# Mutating a minibinder against a Streptomyces small secreted protein

The target was a small secreted protein from an unclassified Streptomyces, or possibly one domain of it.

Target sequence: MLVLSGCGGEDDGQKKTDAWAKKVCDAWGPQLKKIESSNVDIKRVATESSKPEEVQQTDSAAFQVMSEAYKSMGTALTGAGVPPVKGGEETQNAAVQGFAATSKGYADLKVKMDALDVKDQTKFAEGLKEVAGGLEAATQGGKQALDKLKTGGLDKAMNGQPGCQVQTTTAG

Starting binder: QKESKSAADEIRSLLNSSPELRPYEEEVEKELKEAEEKDGGSADAKIAAELLIQAIEPILLIELRIEKFEK

Predicted starting complex, target first:
């Protein structure tokens, strides 16, 4: 914004931070949409009369997409370079590590989902409890990554970017 | 169905329109309120609140399916 010095002569640090956030959030936008679409698929088989085979196939595909999306979000952080803020390298490394942990968690959950016994609904449900527990642990990495970006002073720049805004309405 | 609302309002609407998620509504509402307090105390929850729901939504949905298969 042109608050400090009129046209184009702003504090270079804030301008670079906004450019960093735009680069990250432009890359994140498509990935967040893939995660949302995968959640829609999981919701469909959670709320409909779906057999274990259909739940297994749908959730496995969703976990693979989510794993790839979180990996891409971490790659986008690395690709944007160190954010030009105090402690930016430590913040970036911690956030990348958190997204990598979540990506790996979803990949591991896909493997576990594929191994579930679809012939016995009670055993399938018991296996899903293990999947849910592993997913809970995996999402902590991504949550911590977002908290690190926020406490690292990047949240204002990122909140201003359309690509970092999640929509919960029906996908078009 | 399509509305211009704050992100927090849309997340709350999703929870209200998905009765299968009711057992987790209290926990999610607590986290939404904490995010709003951190982000300046408005009903406009920011990126943190929106991304939190995306992170926990699959947990809630899979737990709903677990319950259905156990019955």
């Amino acid at each position: 914004m042109l608050v400090l010095s009129g046209c184009g002569g702003e504090d270079d640090g804030q301008k670079k931070t906004d450019a960093w956030a735009k680069k990250v959030c432009d890359a994140w936008g498509p990935q967040l949409k893939k995660i949302e679409s995968s959640n829609v698929d999981i919701k469909r088989v959670a709320t409909e009369s779906s057999k274990p085979e259909e739940v297994q196939q749908t959730d496995s595909a969703a976990f693979q997409v989510m794993s790839e999306a979180y990996k891409s979000m971490g790659t986008a952080l690395t690709g944007a370079g160190v954010p030009p803020v105090k402690g930016g390298e430590e913040t970036q490394n911690a956030a990348v590590q958190g997204f990598a942990a979540t990506s790996k968690g979803y990949a591991d959950l896909k493997v576990k989902m594929d191994a579930l016994d679809v012939k016995d609904q009670t055993k399938f449900a018991e296996g899903l409890k293990e999947v849910a527990g592993g997913l809970e642990a995996a999402t902590q990495g991504g949550k911590q990554a977002l908290d690190k970006l926020k406490t690292g002073g990047l949240d204002k720049a990122m909140n201003g970017q359309p690509g970092c805004q999640v929509q919960t309405t029906t996908a078009g | 169905q399509k509305e211009s609302k704050s992100a927090a309002d849309e997340i709350r609407s999703l929870l209200n329109s998905s009765p299968e998620l009711r057992p987790y509504e209290e926990e999610v509402e607590k986290e939404l309120k904490e995010a709003e307090e951190k982000d300046g105390g408005s009903a406009d929850a920011k990126i943190a609140a929106e991304l939190l729901i995306q992170a926990i939504e699959p947990i809630l949905l899979i737990e709903l399916r677990i319950e259905k298969f156990e019955k």

Every structure and binding outcome here came from prediction, and none was measured.

## Along the binder's third helix

The first variant, p.Glu70Ala, underperformed the starting design in silico. Binder Glu70, at the end of helix 3, had formed a salt bridge with target Lys129, which alanine cannot make. The variant could not be placed reliably on the target, so that explanation remained an inference.

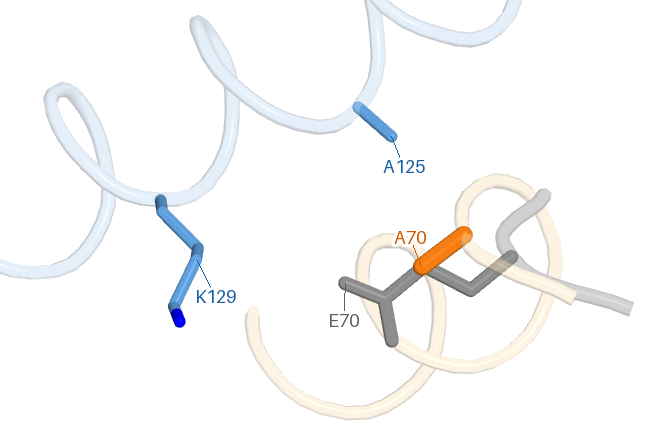
Binder p.Glu70Ala, with the old side chain gray, the new one orange, and target Ala125 and Lys129 blue. These views use one predicted model apiece and draw its polar contacts as dashes; only those that persist from model to model count as bonds in the text.

With p.Asp44Leu + p.Pro58Gln, predicted affinity rose sharply, and this became the running best. Binder Asp44 had lacked a stable partner, whereas leucine nestled against target Trp28, Leu149, Lys150, Asp155 and Met158. Binder Gln58 kept proline's contact with target Leu135, added Ile42 and Met66, and hydrogen-bonded to Asn39 and Tyr106. Covering a largely nonpolar patch, satisfying polar groups and removing a mid-helix proline could all have helped, but the mutations came together and the pose shifted, so neither could be credited alone.

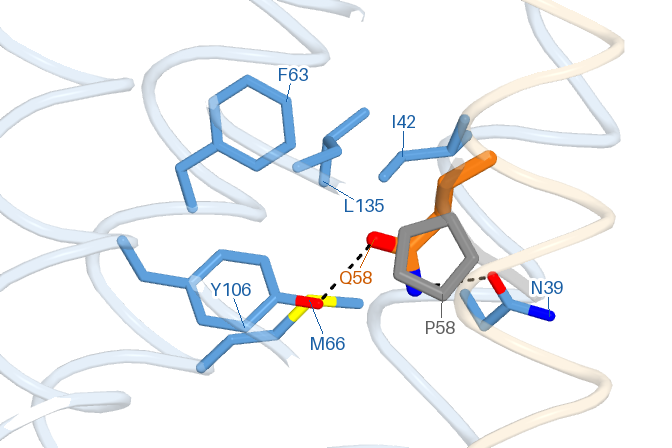
Binder p.Pro58Gln among target Asn39, Ile42, Phe63, Met66, Tyr106 and Leu135.

The pair p.Ala43Gln + p.Leu51Lys was predicted to destabilize the complex severely. Binder Gln43 kept the backbone hydrogen bond to target Asn159 and added a bond to the Val166 backbone. However, binder Leu51 had rested on target Leu32, Ile35 and Tyr70, and lysine retained only Ile35. Binder Ile47 also lost target Trp28. A charge on that hydrophobic surface was the likelier culprit, though it was never tested alone.

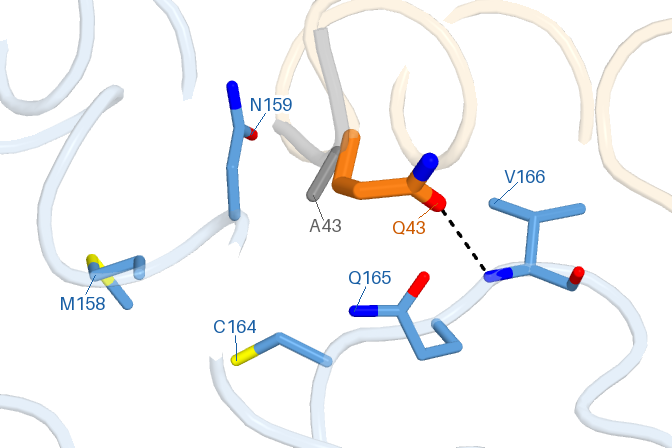
Binder p.Ala43Gln beside target Asn159, Cys164, Gln165 and Val166.

Predicted binding was essentially unchanged by p.Glu10Gln + p.Glu50Met, so neither was kept. Both glutamates had lacked consistent target contacts. Gln10, in binder helix 1, hydrogen-bonded to target Lys43 and Thr170, and binder Met50 reached target Val166, while binder Leu51 lost target Leu32.

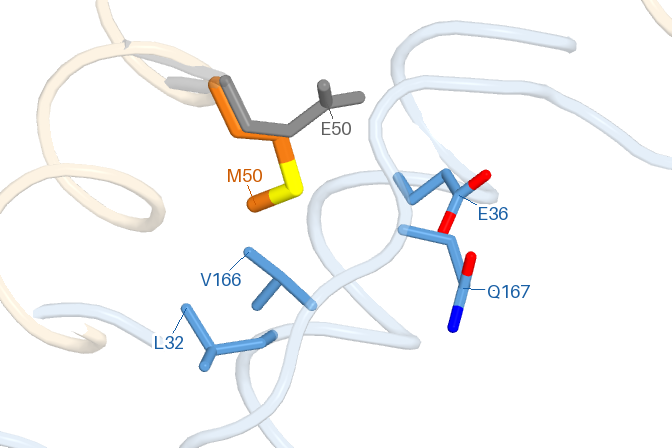
Binder p.Glu50Met with target Leu32, Glu36, Val166 and Gln167.

Next, p.Gln54Tyr matched the running best in silico and was set aside. Glutamine had leaned on target Asn39, and the larger ring also covered Ile35 and Glu36. Touching more surface was evidently not enough here.

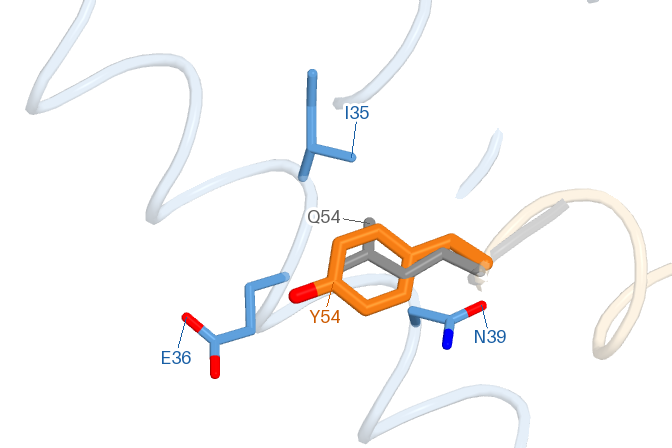
Binder p.Gln54Tyr beside target Ile35, Glu36 and Asn39.

With p.Lys68Arg, predicted affinity held level. Lysine had only grazed target Ser49 and Ser50, while arginine hydrogen-bonded to the Ala46 backbone. Such a bond may do little more than replace one to water, and lysine stayed.

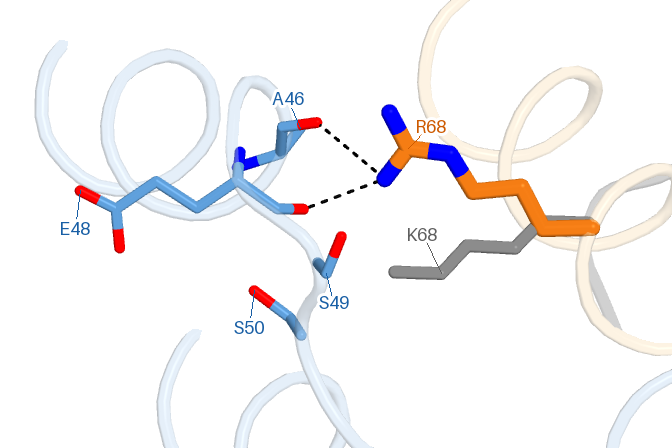
Binder p.Lys68Arg near target Ala46, Glu48, Ser49 and Ser50.

The mutation p.Arg65Tyr was predicted neither to stabilize nor to destabilize the complex, and was not kept. Arginine had made a salt bridge with target Asp59 and a hydrogen bond to the Ile42 backbone. Tyrosine bonded to the target's Ala46 backbone instead and preserved the packing against Ala46 and Val55, although binder Phe69 lost target Leu128. The salt bridge appeared replaceable.

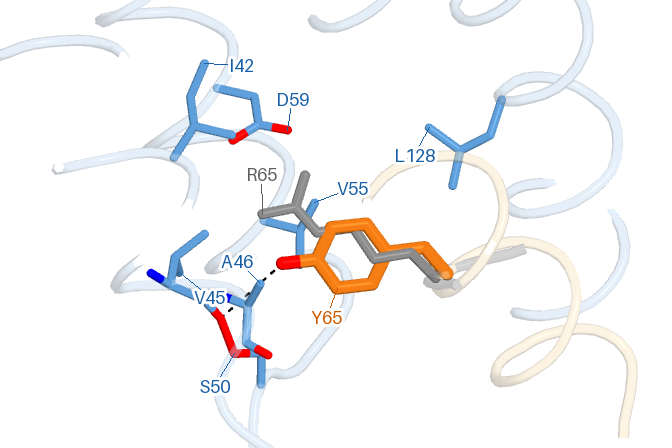
Binder p.Arg65Tyr among target Ile42, Ala46, Val55, Asp59 and Leu128.

## Helix 2, the adjoining loop and both ends of helix 3

The loop mutation p.Gly41Gln made no real difference to predicted binding and was dropped. Both residues merely brushed target Asn159. Elsewhere, binder Glu27 approached the like-charged target Glu136, and binder Ile62 lost target Val131.

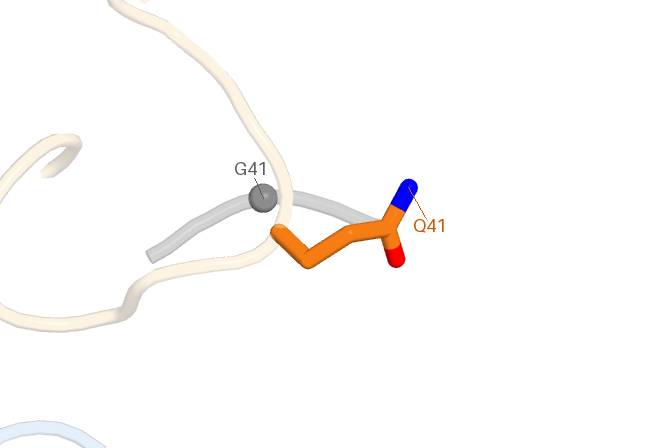
Binder p.Gly41Gln, with no target residue close enough to draw.

In helix 2, p.Lys30Gln left predicted affinity where it was. Lysine had sat near target Lys143, another positive charge, and glutamine found no lasting partner. Binder Ser4 picked up target Thr169. Removing the apparent repulsion brought no benefit, so Lys30 remained in the binder.

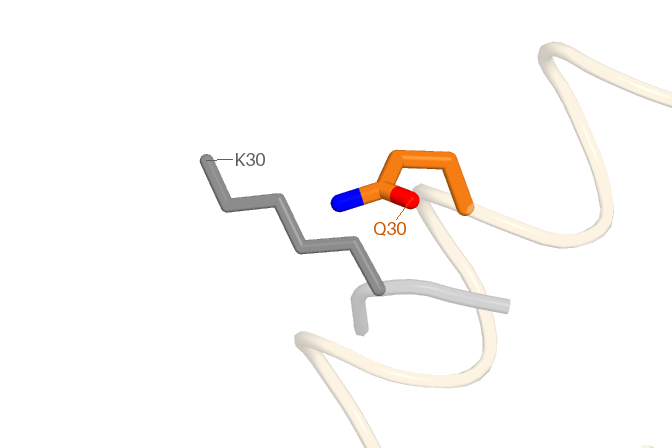
Binder p.Lys30Gln, with the old binder overlaid on the new pose and no target residue near enough to draw.

The variant p.Glu3Gln + p.Leu44Ile tied with the running best in silico and was not adopted. Binder position 3 had no regular target contact either way. Ile44 kept leucine's contacts with target Leu149, Lys150, Asp155 and Met158 and exchanged Trp28 for Leu146, suggesting that this patch accepted either aliphatic shape.

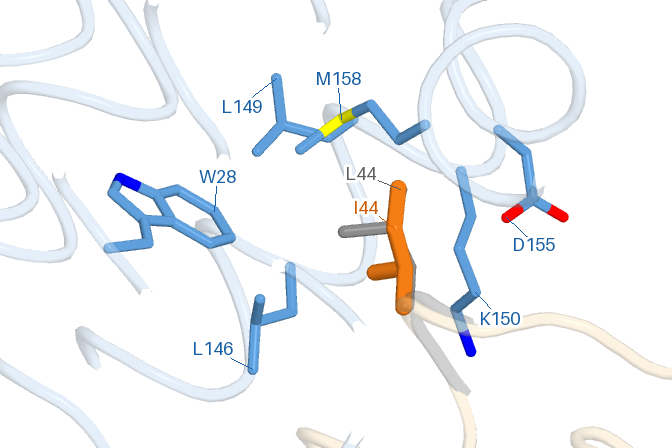
Binder p.Leu44Ile among target Trp28, Leu146, Leu149, Lys150, Asp155 and Met158.

For p.Arg65Phe, predicted binding was about the same, and arginine stayed. Phenylalanine gave up the polar bonds to target Ile42 and Asp59 but still lay against Ala46 and Val55, while binder Phe69 again lost target Leu128. Together with the tyrosine result, this suggested that position 65 needed no charge, at least while that packing was preserved.

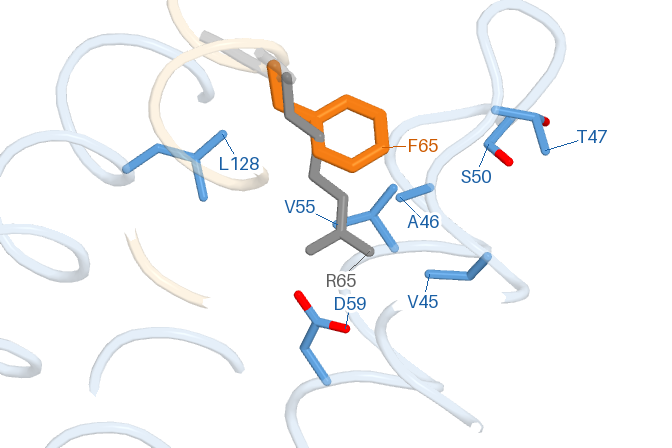
Binder p.Arg65Phe with target Ala46, Val55, Asp59 and Leu128.

Near the start of helix 3, p.Ala45Asp was predicted to stabilize the complex and became the running best. Alanine had scarcely reached target Lys150, whereas aspartate packed against it and formed a salt bridge. Binder Glu34 and Lys38 also paired with target Lys143 and Asp147, respectively. Better charge matching plausibly outweighed binder Leu51 losing target Leu32 and binder Glu70 nearing target Glu126.

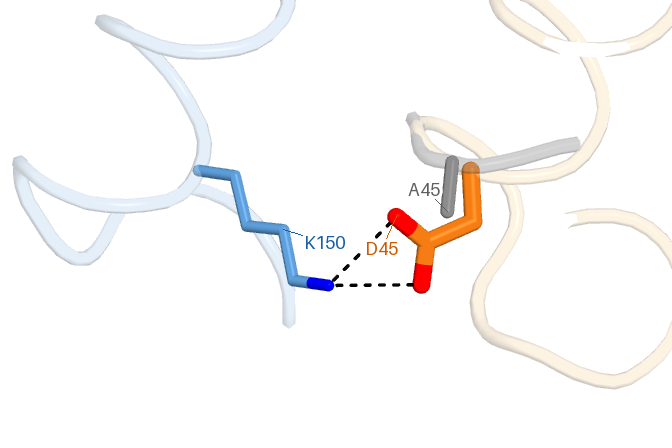
Binder p.Ala45Asp beside target Lys150.

On this new background, p.Lys68Arg again left predicted affinity flat and was not retained. Lysine had skimmed target Ser50, and arginine made no persistent contact, consistent with a peripheral position.

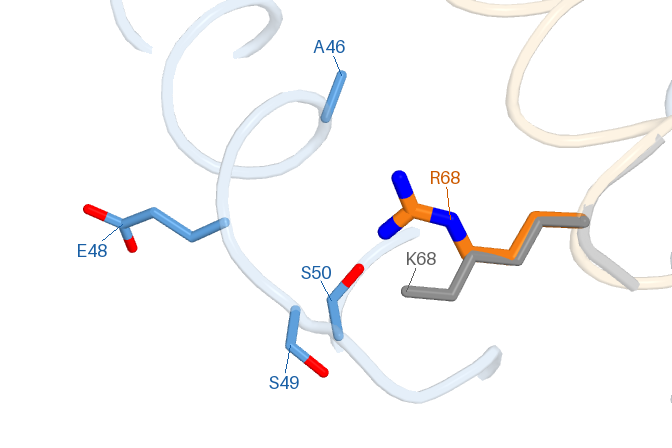
Binder p.Lys68Arg with target Ala46, Glu48, Ser49 and Ser50.

## The target's tail and helical face

Predicted binding was much weaker with p.Ser6Phe. Serine, in the binder's N-terminal loop, had hydrogen-bonded to the backbone of target Thr170 and touched Thr170 and Ala171. Phenylalanine, bulky and lacking a hydroxyl, held neither residue. The salt bridges to target Lys143 and Asp147 also vanished, and new packing by binder Leu51 and Leu61 apparently did not compensate.

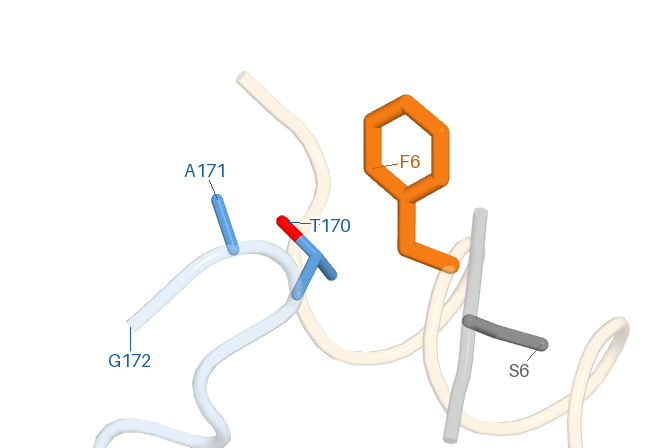
Binder p.Ser6Phe near target Thr170, Ala171 and Gly172.

The variant p.Leu61Phe outperformed the running best in silico and replaced it. Leucine had contacted target Lys43 and Ala46, and the ring kept both while extending to Thr47. Binder Leu51 regained target Leu32 and binder Arg65 met target Val55, though binder Glu70 lost target Ala125. The broader side chain probably covered this stretch of target helix more fully.

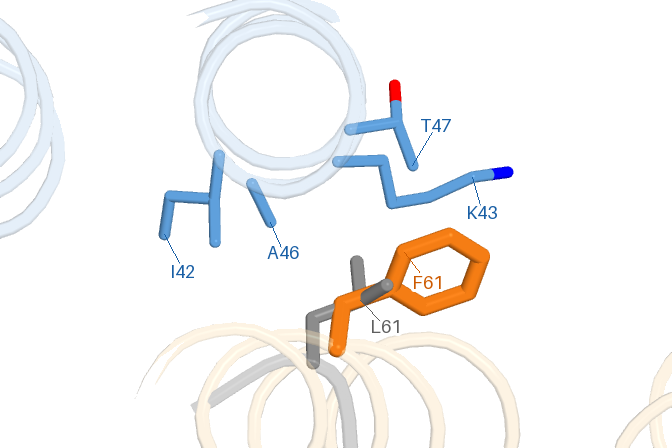
Binder p.Leu61Phe beside target Ile42, Lys43, Ala46 and Thr47.

With p.Ala7Leu + p.Ile47Tyr, predicted affinity fell steeply. Binder Ala7 had shared a backbone hydrogen bond with target Thr169, which leucine lost. Binder Ile47 had sat among target Trp28, Leu32, Leu146, Cys164 and Val166; tyrosine traded Cys164 for Met73 and bonded to the Trp28 backbone. Binder Glu50 and Gln54 gained contacts, but Leu51 lost target Leu32 and Ile35. A released tail, a crowded pocket or both could have been responsible.

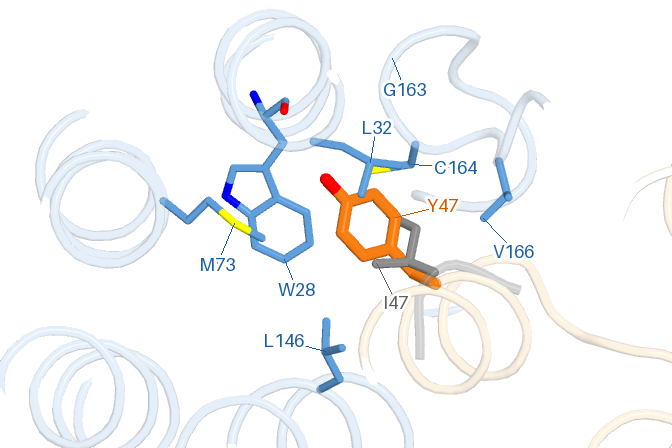
Binder p.Ile47Tyr among target Trp28, Leu32, Met73, Leu146, Cys164 and Val166.

The combination p.Asp45Phe + p.Glu70Tyr underperformed heavily in silico. It removed the salt bridges to target Lys150 and Lys129. Binder Phe45 hardly met target Lys150, while binder Tyr70 spread over target Thr122, Ala125, Glu126 and Lys129. Binder Glu34 and Glu57 also lost their bridges to target Lys143 and Lys43. The two effects could not be separated, but earlier single mutations had favored an acid at each position.

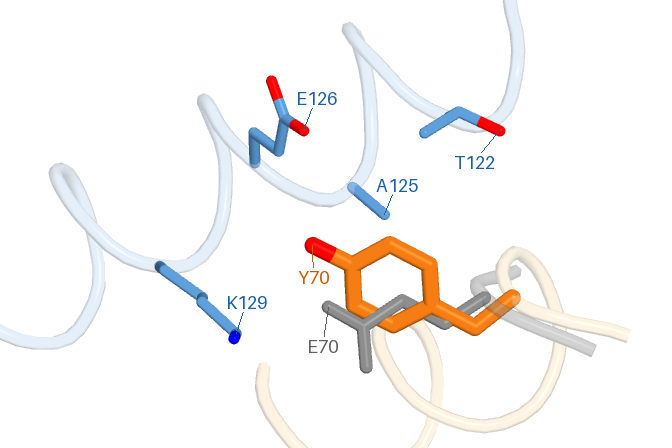
Binder p.Glu70Tyr beside target Thr122, Ala125, Glu126 and Lys129.

## The interface as a whole

The best design carried p.Asp44Leu + p.Ala45Asp + p.Pro58Gln + p.Leu61Phe. Its predicted binding was far stronger than the starting design's, and its interface was modelled with confidence.

Final binder: QKESKSAADEIRSLLNSSPELRPYEEEVEKELKEAEEKDGGSALDKIAAELLIQAIEQILFIELRIEKFEK

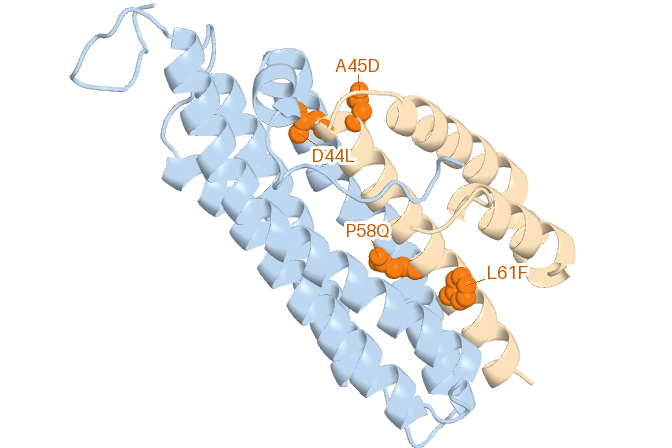
The final complex, with the target pale blue, the binder pale orange and the changed side chains as orange spheres.

The predictions favored a binder whose third helix laid hydrophobic side chains along the target. At one end, that meant leucine or isoleucine at binder position 44, with Ile47 and Leu51, around target Trp28, Leu32 and Leu149. Further along, phenylalanine beat leucine at binder position 61, while Ile62, Ile66 and Phe69, never mutated, covered target Leu128. Between them, binder Gln58 supplied hydrogen bonds to target Asn39 and Tyr106, although it was only introduced together with binder Leu44.

The predictions also favored acids at binder positions 45 and 70, facing target Lys150 and Lys129, and small residues at 6 and possibly 7 beside the target's tail. Binder position 65 accepted arginine or an aromatic ring, and the mutations at 30, 41, 54 and 68 gained nothing. The changes to avoid were removing those acids, putting bulk at position 6 and, on the less certain evidence of paired mutations, placing lysine at 51 or tyrosine at 47.